# Designing a minibinder against histone deacetylase HDT1

The target, plant histone deacetylase HDT1 (possibly a single domain): MEFWGEEVKAGVPTKVKPHAGCLLHLSQAVLGEAKKDKASEPVLLSVKIDGKKFVIATLKSDSIPQWSFDLVFPKEFELSHNWKHGSVYFTGYLSDAVDEPYPFLYFISL

The starting 91-residue binder: SKASSKFSLNKDFSKNAEKLVKVLEALVSAFEKNGAQDPEKAVKDTAKSLVPYFPDPEFASELMEILEENALDPEAAMKSILALVKKYIAQ

Folding the sequences together gives this model.
């Protein structure tokens, strides 16, 4: 299991590729600093995978700047959003698609 | 553990640590606005993702303490998580 995070800047769709043999768990997204937002327009978060684009959340800087997911990706996908005033951070973790043997041996070794 | 030690592998650790801090600061800001969609889940998911980032077993112990001490206060939990992360990055 490995931490994963991505900053998706305004106007810059961002491709994410899980390591071979890993699953990427997308756990949440949060709006970054918004300099001049007040009661701002909705921020749509999208995933593109296999040429298909899906809206996965709608955020608002003044009321719902964070959203939680339980999405798992076995392959490359693209993150995007329509917010013009800052970045959106996406976080989660990578897991091995195949269980590894548990290494008791570390104090055992370490 | 050595099975998934990520802390020592990356020469760009300070850059990765900077990104991690920015994410946690954004989460704290969202919590201060009462803007987390599911604050308890957000805290738990944040903690779960951070354990493998810091291979020191003491980090996991301190993180569990934060979660226990702040079980009814997700904002305080998230602020304490940010402080813990900053502590370990500064070392």
């Amino acid at each position: 299991m490995e931490f994963w995070g991505e900053e998706v800047k305004a106007g810059v769709p961002t491709k994410v590729k899980p390591h071979a043999g890993c699953l990427l768990h997308l756990s949440q997204a949060v709006l970054g600093e918004a300099k001049k937002d007040k009661a701002s327009e909705p921020v749509l978060l999208s995933v593109k995978i296999d040429g298909k684009k899906f809206v996965i959340a709608t955020l608002k800087s003044d009321s719902i700047p964070q959203w939680s997911f339980d999405l798992v990706f076995p392959k490359e996908f693209e993150l995007s959003h329509n917010w013009k005033h800052g970045s959106v951070y996406f976080t989660g973790y990578l897991s091995d698609a195949v269980d590894e043997p548990y290494p008791f041996l570390y104090f055992i070794s370490l | 553990s050595k099975a998934s030690s990520k802390f020592s592998l990356n020469k760009d650790f300070s850059k990765n640590a900077e990104k991690l801090v920015k994410v946690l600061e954004a989460l704290v800001s969202a919590f201060e606005k009462n803007g987390a969609q599911d604050p308890e889940k957000a805290v738990k998911d944040t903690a779960k993702s951070l354990v493998p980032y810091f291979p020191d077993p003491e980090f996991a112990s301190e993180l569990m303490e934060i979660l226990e001490e702040n079980a009814l206060d997700p904002e305080a939990a998230m602020k304490s998580i940010l402080a813990l992360v900053k502590k370990y990055i500064a070392q």

The site is a mostly β-strand surface of the target, including F3, Q28, V30, Y89 and T91, with Q66 to D70 along one side. The binder covers it with helix 1, helix 2 and neighbouring loops. All structures and outcomes here are model predictions, untested by experiment. Each variant is built on, and compared with, the best design so far, called the working design.

## 1. Q37R and D38S

Problem: What happens when the loop between the binder's helices takes Q37R and D38S?

Solution: The variant is predicted to bind much more weakly. Binder Q37 lies against target W67 and hydrogen-bonds to the backbone of target S68. Arginine keeps the W67 contact and reaches target I64, but loses that bond, perhaps because it is too long. Position 38 only grazes the target either way.

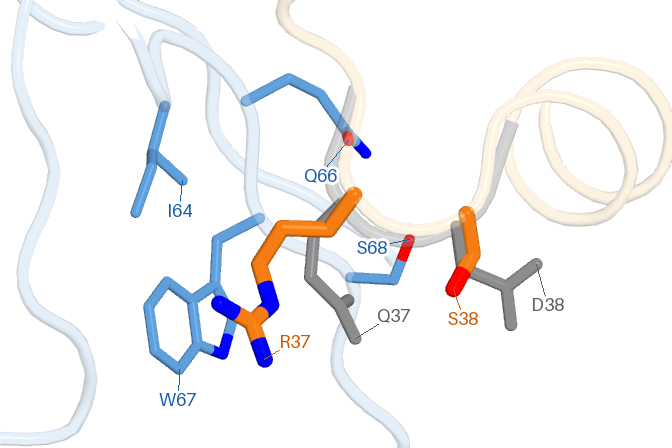
Q37R and D38S near target I64, Q66, W67 and S68, with old side chains gray, new ones orange and target residues blue. Dashes in these pictures mark polar contacts in a single prediction; a bond that most other predictions lack is treated as absent in the text.

## 2. L27Q and Q37M

Problem: How does the binder fare with L27Q in helix 1 and Q37M in the loop?

Solution: The pair is predicted to be strongly deleterious, and no reliable complex emerges. Binder L27 normally rests against target Q28 and V30. Glutamine makes that contact polar, while methionine at 37 cannot donate a side-chain hydrogen bond. Either could be responsible.

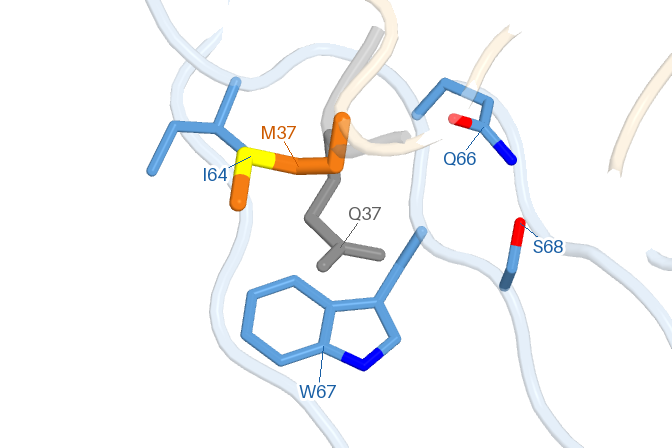
Q37M beside target I64, Q66, W67 and S68.

## 3. D38S and K41S

Problem: What follows from D38S in the loop and K41S in helix 2?

Solution: These changes are expected to reduce affinity sharply. Binder K41 touches target S68 and forms a salt bridge with target D70. Neither serine holds a lasting contact, and the binder settles differently. The missing charge pair is a plausible cause, though D38S may contribute.

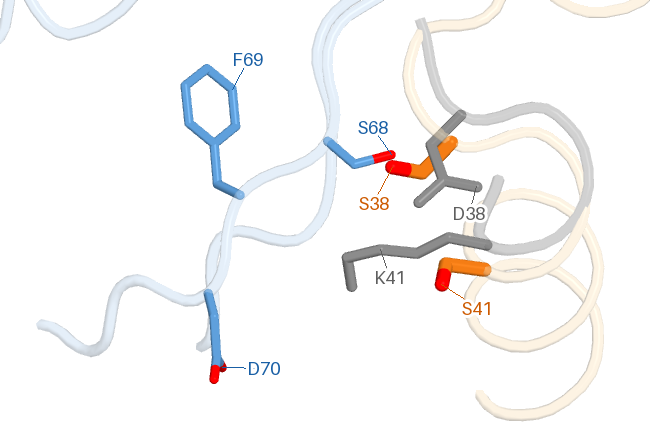
K41S and D38S with target S68, F69 and D70.

## 4. A30M and N34Q

Problem: What do A30M in helix 1 and N34Q in the loop do?

Solution: Much weaker binding is predicted, with no dependable placement of the binder. Its small A30 sits against target P65, where methionine may not fit. Binder N34 only brushes target S63, but its change is not tested separately.

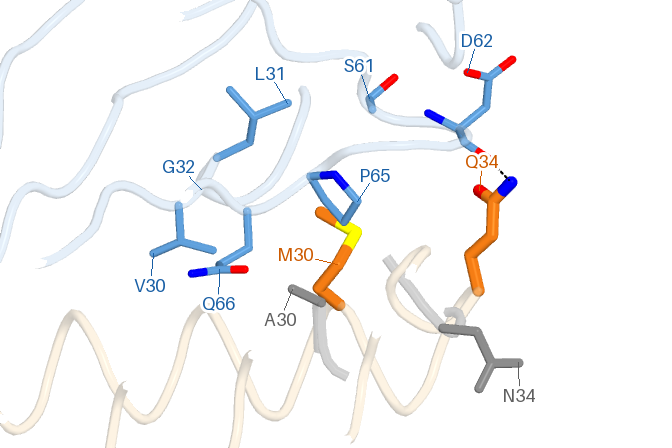
A30M and N34Q near target V30, S61, P65 and Q66.

## 5. L27G and D45K

Problem: What is the effect of L27G in helix 1 with D45K in helix 2?

Solution: The effect is predicted to be severely deleterious, leaving the binding arrangement uncertain. Glycine removes the side chain that covers target V30 and tends to destabilize helices. D45K reverses a charge beside target S27, so there is more than one suspect.

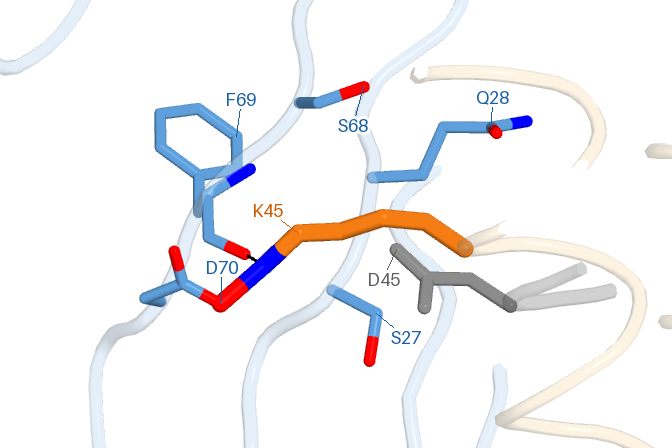
D45K near target S27, Q28 and D70.

## 6. A36S and L50I

Problem: How do A36S in the loop and L50I in helix 2 affect the design?

Solution: Together they are expected to reduce affinity. The serine gains a hydrogen bond to target Q66, and the isoleucine reaches target F3. However, binder Q37 loses its bond to the target S68 backbone, a loss that may outweigh the gains.

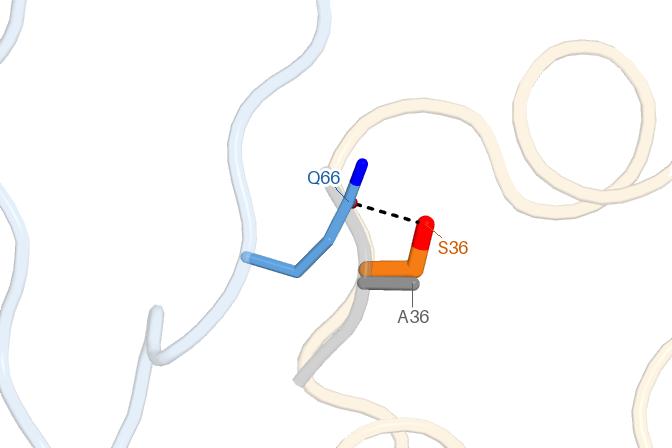
A36S beside target Q66.

## 7. P52E and Y53F

Problem: What comes of P52E and Y53F, in the loop after helix 2?

Solution: The variant is predicted to bind more tightly and becomes the working design. Proline's contacts with target M1 and E2 give way to a glancing touch of glutamate on M1. Phenylalanine meets target F3 as tyrosine does. The contacts do not explain the gain; a freer backbone or a less polar ring might.

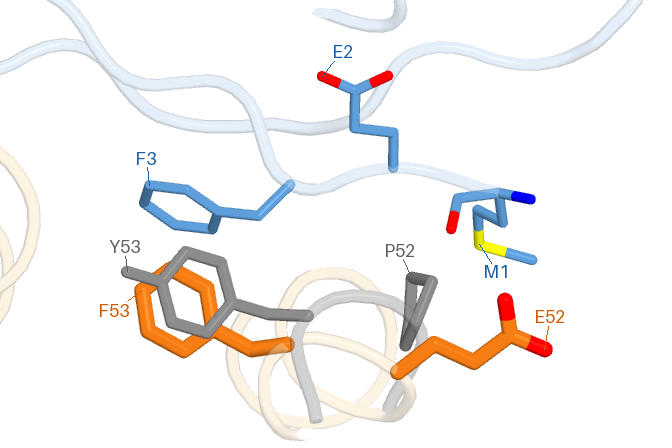
P52E and Y53F with target M1, E2 and F3.

## 8. N16M and V23I

Problem: What happens when helix 1 takes N16M and V23I?

Solution: The pair is predicted to be beneficial and is carried forward in the working design. Methionine reaches target F3, where asparagine has no stable contact. Isoleucine keeps valine's contacts with target Y89 and T91 and adds G5. Binder K19 also now meets target G5 and E6, hydrogen-bonding to the G5 backbone. Fuller nonpolar coverage probably helps, though neither change can be credited alone.

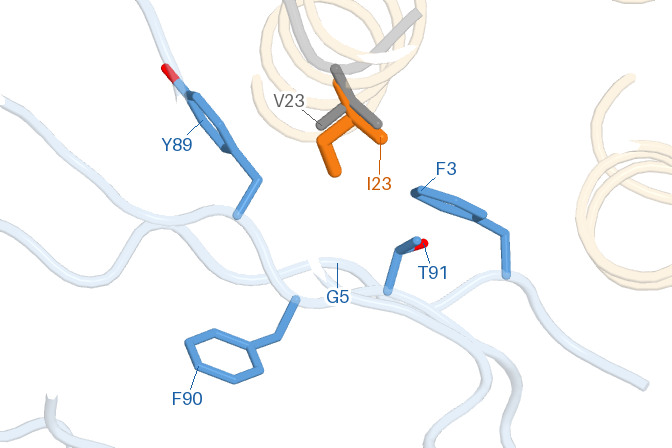
V23I among target F3, G5, Y89 and T91.

## 9. K22P and A30E

Problem: How does helix 1 respond to K22P and A30E?

Solution: Affinity is expected to fall steeply, and the model finds no convincing complex. Binder K22 leans on target Y89; proline removes that long side chain and may kink the helix. Glutamate at 30 brings bulk and charge toward target P65, which could be costly too.

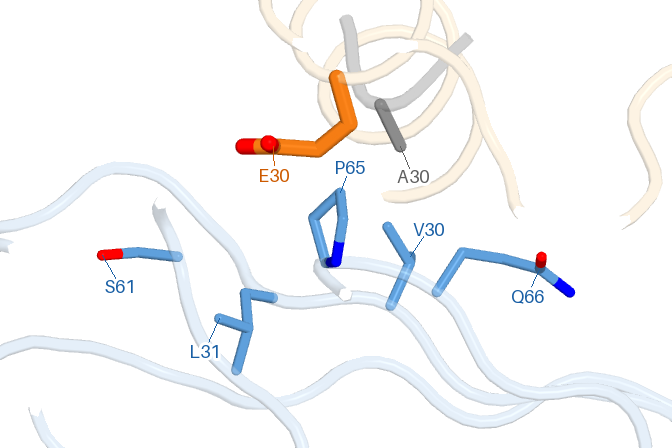
A30E near target V30, S61, P65 and Q66.

## 10. L27K and L50V

Problem: What results from L27K in helix 1 and L50V in helix 2?

Solution: This variant is predicted to bind far more weakly. Lysine still touches target V30 and adds hydrogen bonds to target Q28 and T91, while valine retains the contact with target F3. Binder Q37 loses a backbone bond to target Q66. The new bonds may not repay the cost of burying a charge where leucine fits.

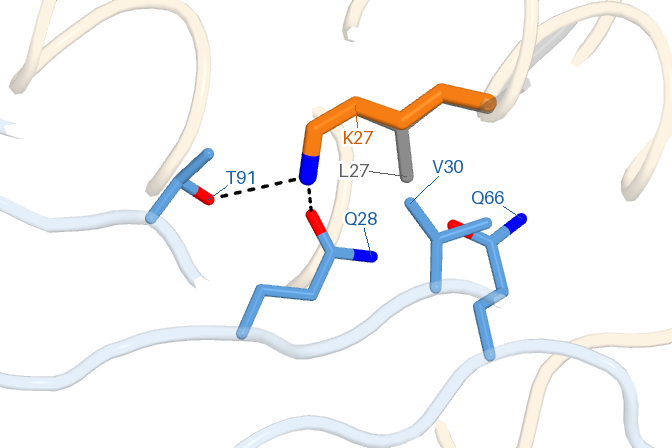
L27K among target Q28, V30, Q66 and T91.

## 11. A42S and F53M

Problem: What do A42S in helix 2 and F53M in the following loop bring?

Solution: They are predicted to be neutral and are not kept. Serine preserves the backbone hydrogen bond to target Q28 and adds one from its side chain. Methionine takes over the contact with target F3, suggesting that position 53 need not be aromatic.

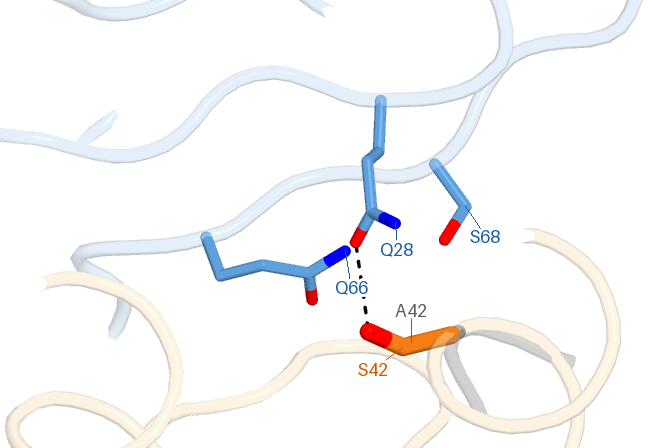
A42S near target Q28, Q66 and S68.

## 12. K22V and D45S

Problem: How does K22V in helix 1 combine with D45S in helix 2?

Solution: The combination is predicted to be highly deleterious. Valine still meets target Y89. Serine removes a negative charge near target D70, but only skims target S27. The salt bridge from binder K19 to target E6 disappears, as does the bond from binder A42 to target Q28. Any relief of repulsion seems outweighed.

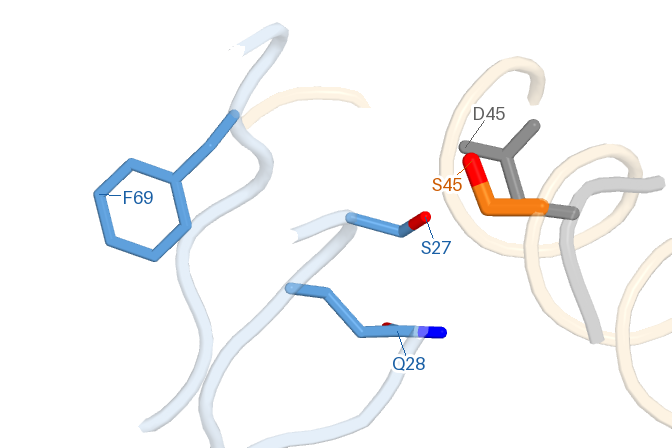
D45S beside target S27, Q28 and F69.

## 13. A26K and A36L

Problem: What happens with A26K in helix 1 and A36L in the loop?

Solution: A large drop in affinity is expected. Lysine extends beyond target V30 to G32 and Y89 and forms a salt bridge with target E33; leucine stays against target Q66. Yet binder K19 loses packing with target G5 and E6, and binder Q37 loses its main-chain pairing with Q66. The extra bulk may unseat the binder.

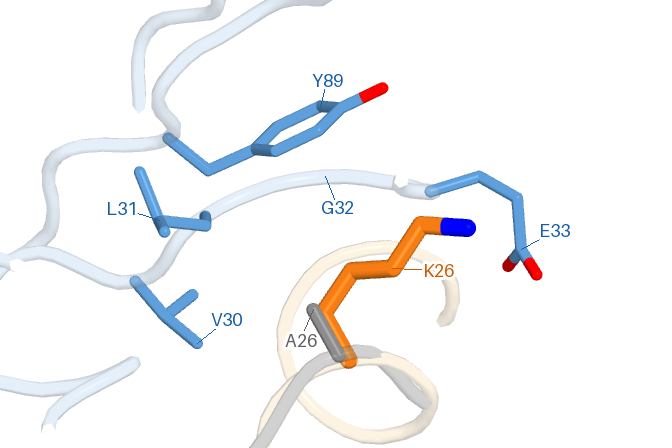
A26K with target V30, G32, E33 and Y89.

## 14. G35N and E52K

Problem: What is the effect of the loop changes G35N and E52K?

Solution: Weaker binding is predicted. Asparagine contacts target S63 and P65 more closely than glycine, while position 52 remains marginal. Binder S49 gains a main-chain bond with target F3, but binder Q37 loses its own with target Q66. The loop may need glycine's flexibility, although the charge reversal could also matter.

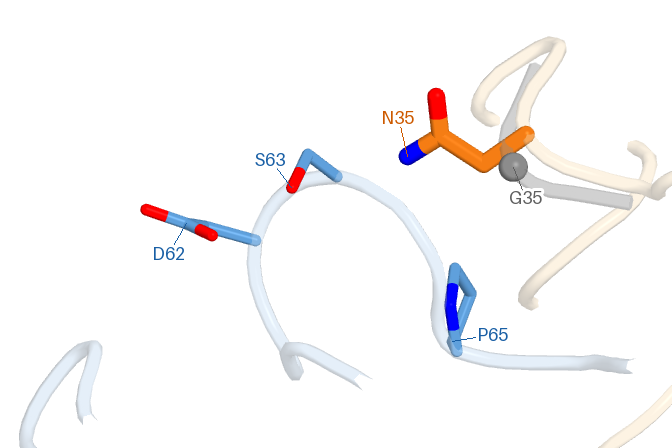
G35N beside target D62, S63 and P65.

## 15. Q37R and D45E

Problem: How does Q37R in the loop fare alongside D45E in helix 2?

Solution: The pair is expected to reduce affinity greatly. Glutamate gains a hydrogen bond to target S27. Arginine reaches target I64 but gives up both the bond to the target S68 backbone and the main-chain pairing with target Q66. The resemblance to variant 1 points toward Q37R, without isolating it.

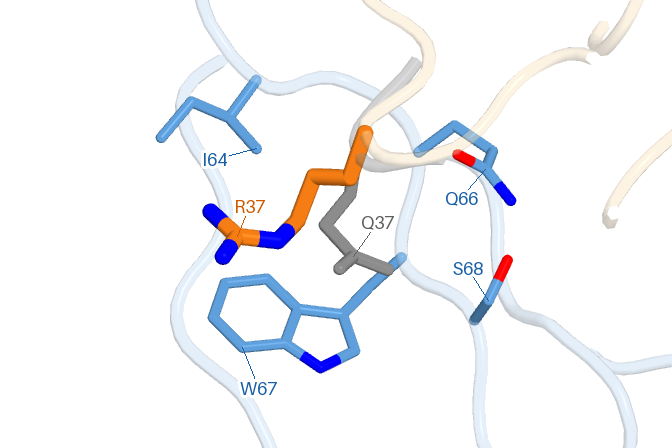
Q37R with target I64, Q66, W67 and S68.

## 16. M16V and K48V

Problem: What follows from M16V in helix 1 and K48V in helix 2?

Solution: The outcome is predicted to be neutral, so the working design stands. Valine at 16 still reaches target F3. Valine at 48 keeps the contacts with target M1 and Y93 but loses lysine's hydrogen bond to Y93, which therefore looks dispensable.

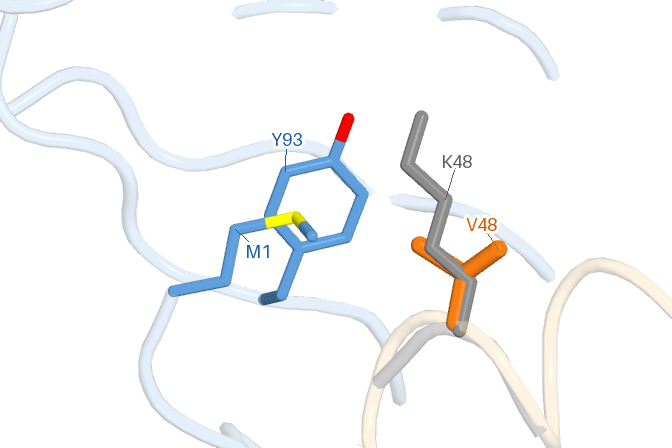
K48V beside target M1 and Y93.

## 17. L20W and I23S

Problem: What do L20W and I23S do in helix 1?

Solution: The variant is predicted to bind much less tightly. Tryptophan keeps leucine's contact with target F3 and adds T91. Serine retains only target Y89, and binder K19 comes away from target G5 and E6. The larger ring apparently cannot stand in for isoleucine, and may itself crowd the surface.

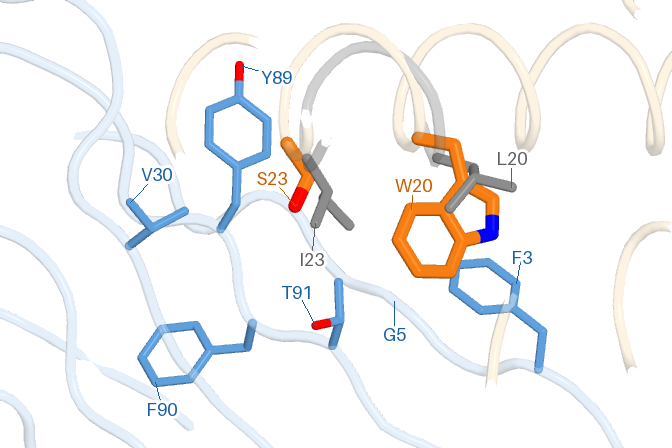
I23S and L20W among target F3, G5, Y89 and T91.

## 18. I23Y and A26L

Problem: How does helix 1 fare with I23Y and A26L?

Solution: These changes are predicted to be strongly deleterious. Tyrosine spreads to target Q28 and V30 and hydrogen-bonds to T91, but leaves G5. Leucine adds target G32 and Y89. Meanwhile binder M16 loses target F3 and binder K19 loses target G5, as though the added bulk lifts that end of the helix.

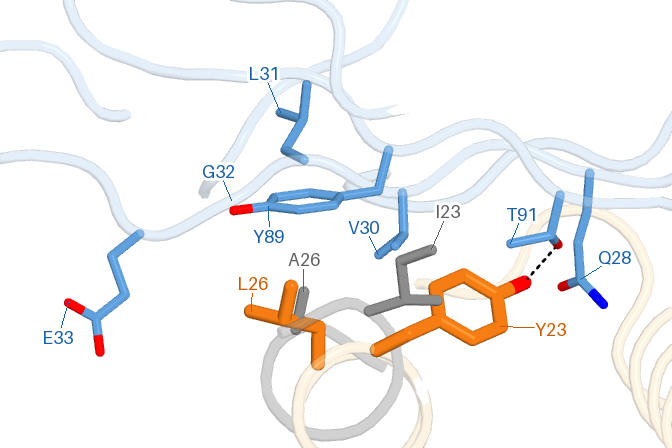
I23Y and A26L near target Q28, V30, G32, Y89 and T91.

## 19. I23T and A36K

Problem: What comes of I23T in helix 1 and A36K in the loop?

Solution: Affinity is expected to decline sharply. Threonine holds target Y89 and T91 but misses G5, and binder K19 loses its bond to the G5 backbone. Lysine finds no lasting partner, and binder Q37 loses its backbone bonds to target Q66. Both regions appear to loosen.

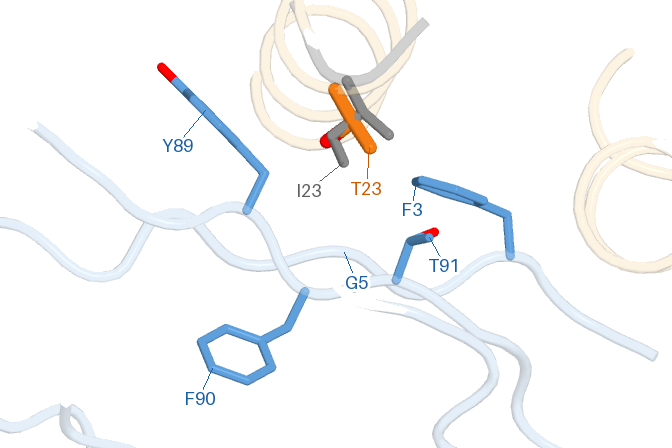
I23T among target F3, G5, Y89 and T91.

## What this target wants

The best design is variant 8, carrying N16M, V23I, P52E and Y53F. It is predicted to bind far more tightly than the start, with a confidently modelled interface.

Its sequence: SKASSKFSLNKDFSKMAEKLVKILEALVSAFEKNGAQDPEKAVKDTAKSLVEFFPDPEFASELMEILEENALDPEAAMKSILALVKKYIAQ

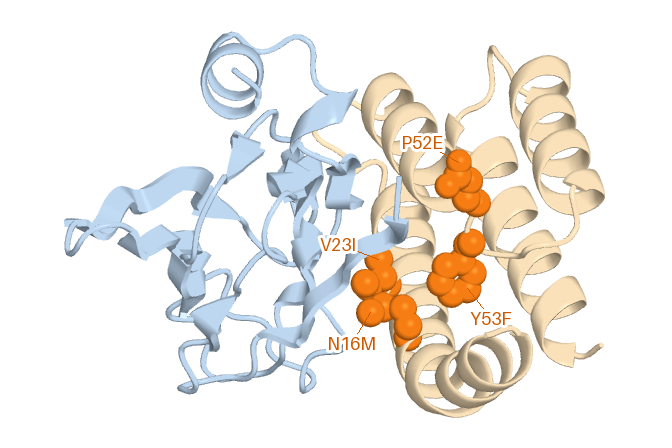
The whole final complex, with the target pale blue, the binder pale orange and side chains that differ from the start as orange spheres.

Because the changes come in pairs, preferences at single positions are inferences. The predictions favor nonpolar side chains around target F3, supplied by binder M16, L20, L50 and F53, with valine at 16 and methionine at 53 apparently tolerated. They favor medium-sized aliphatic residues in the middle of helix 1: I23 against target G5, Y89 and T91, and L27 against target Q28 and V30. Binder positions 26 and 30 seem best left as alanine.

The favored polar contacts are binder Q37 with target Q66 and S68, binder K41 with target D70, and binder K19 with target G5 and E6. Binder K22, G35, A36 and D45 also appear worth keeping, while position 48 seems more forgiving.

The predictions disfavor polar residues at 23 and 27, glycine or proline within helix 1, bulk at 26 and 30, and replacing Q37. Above all, they argue against adding a contact at the expense of the existing hydrogen bonds to the target's backbone.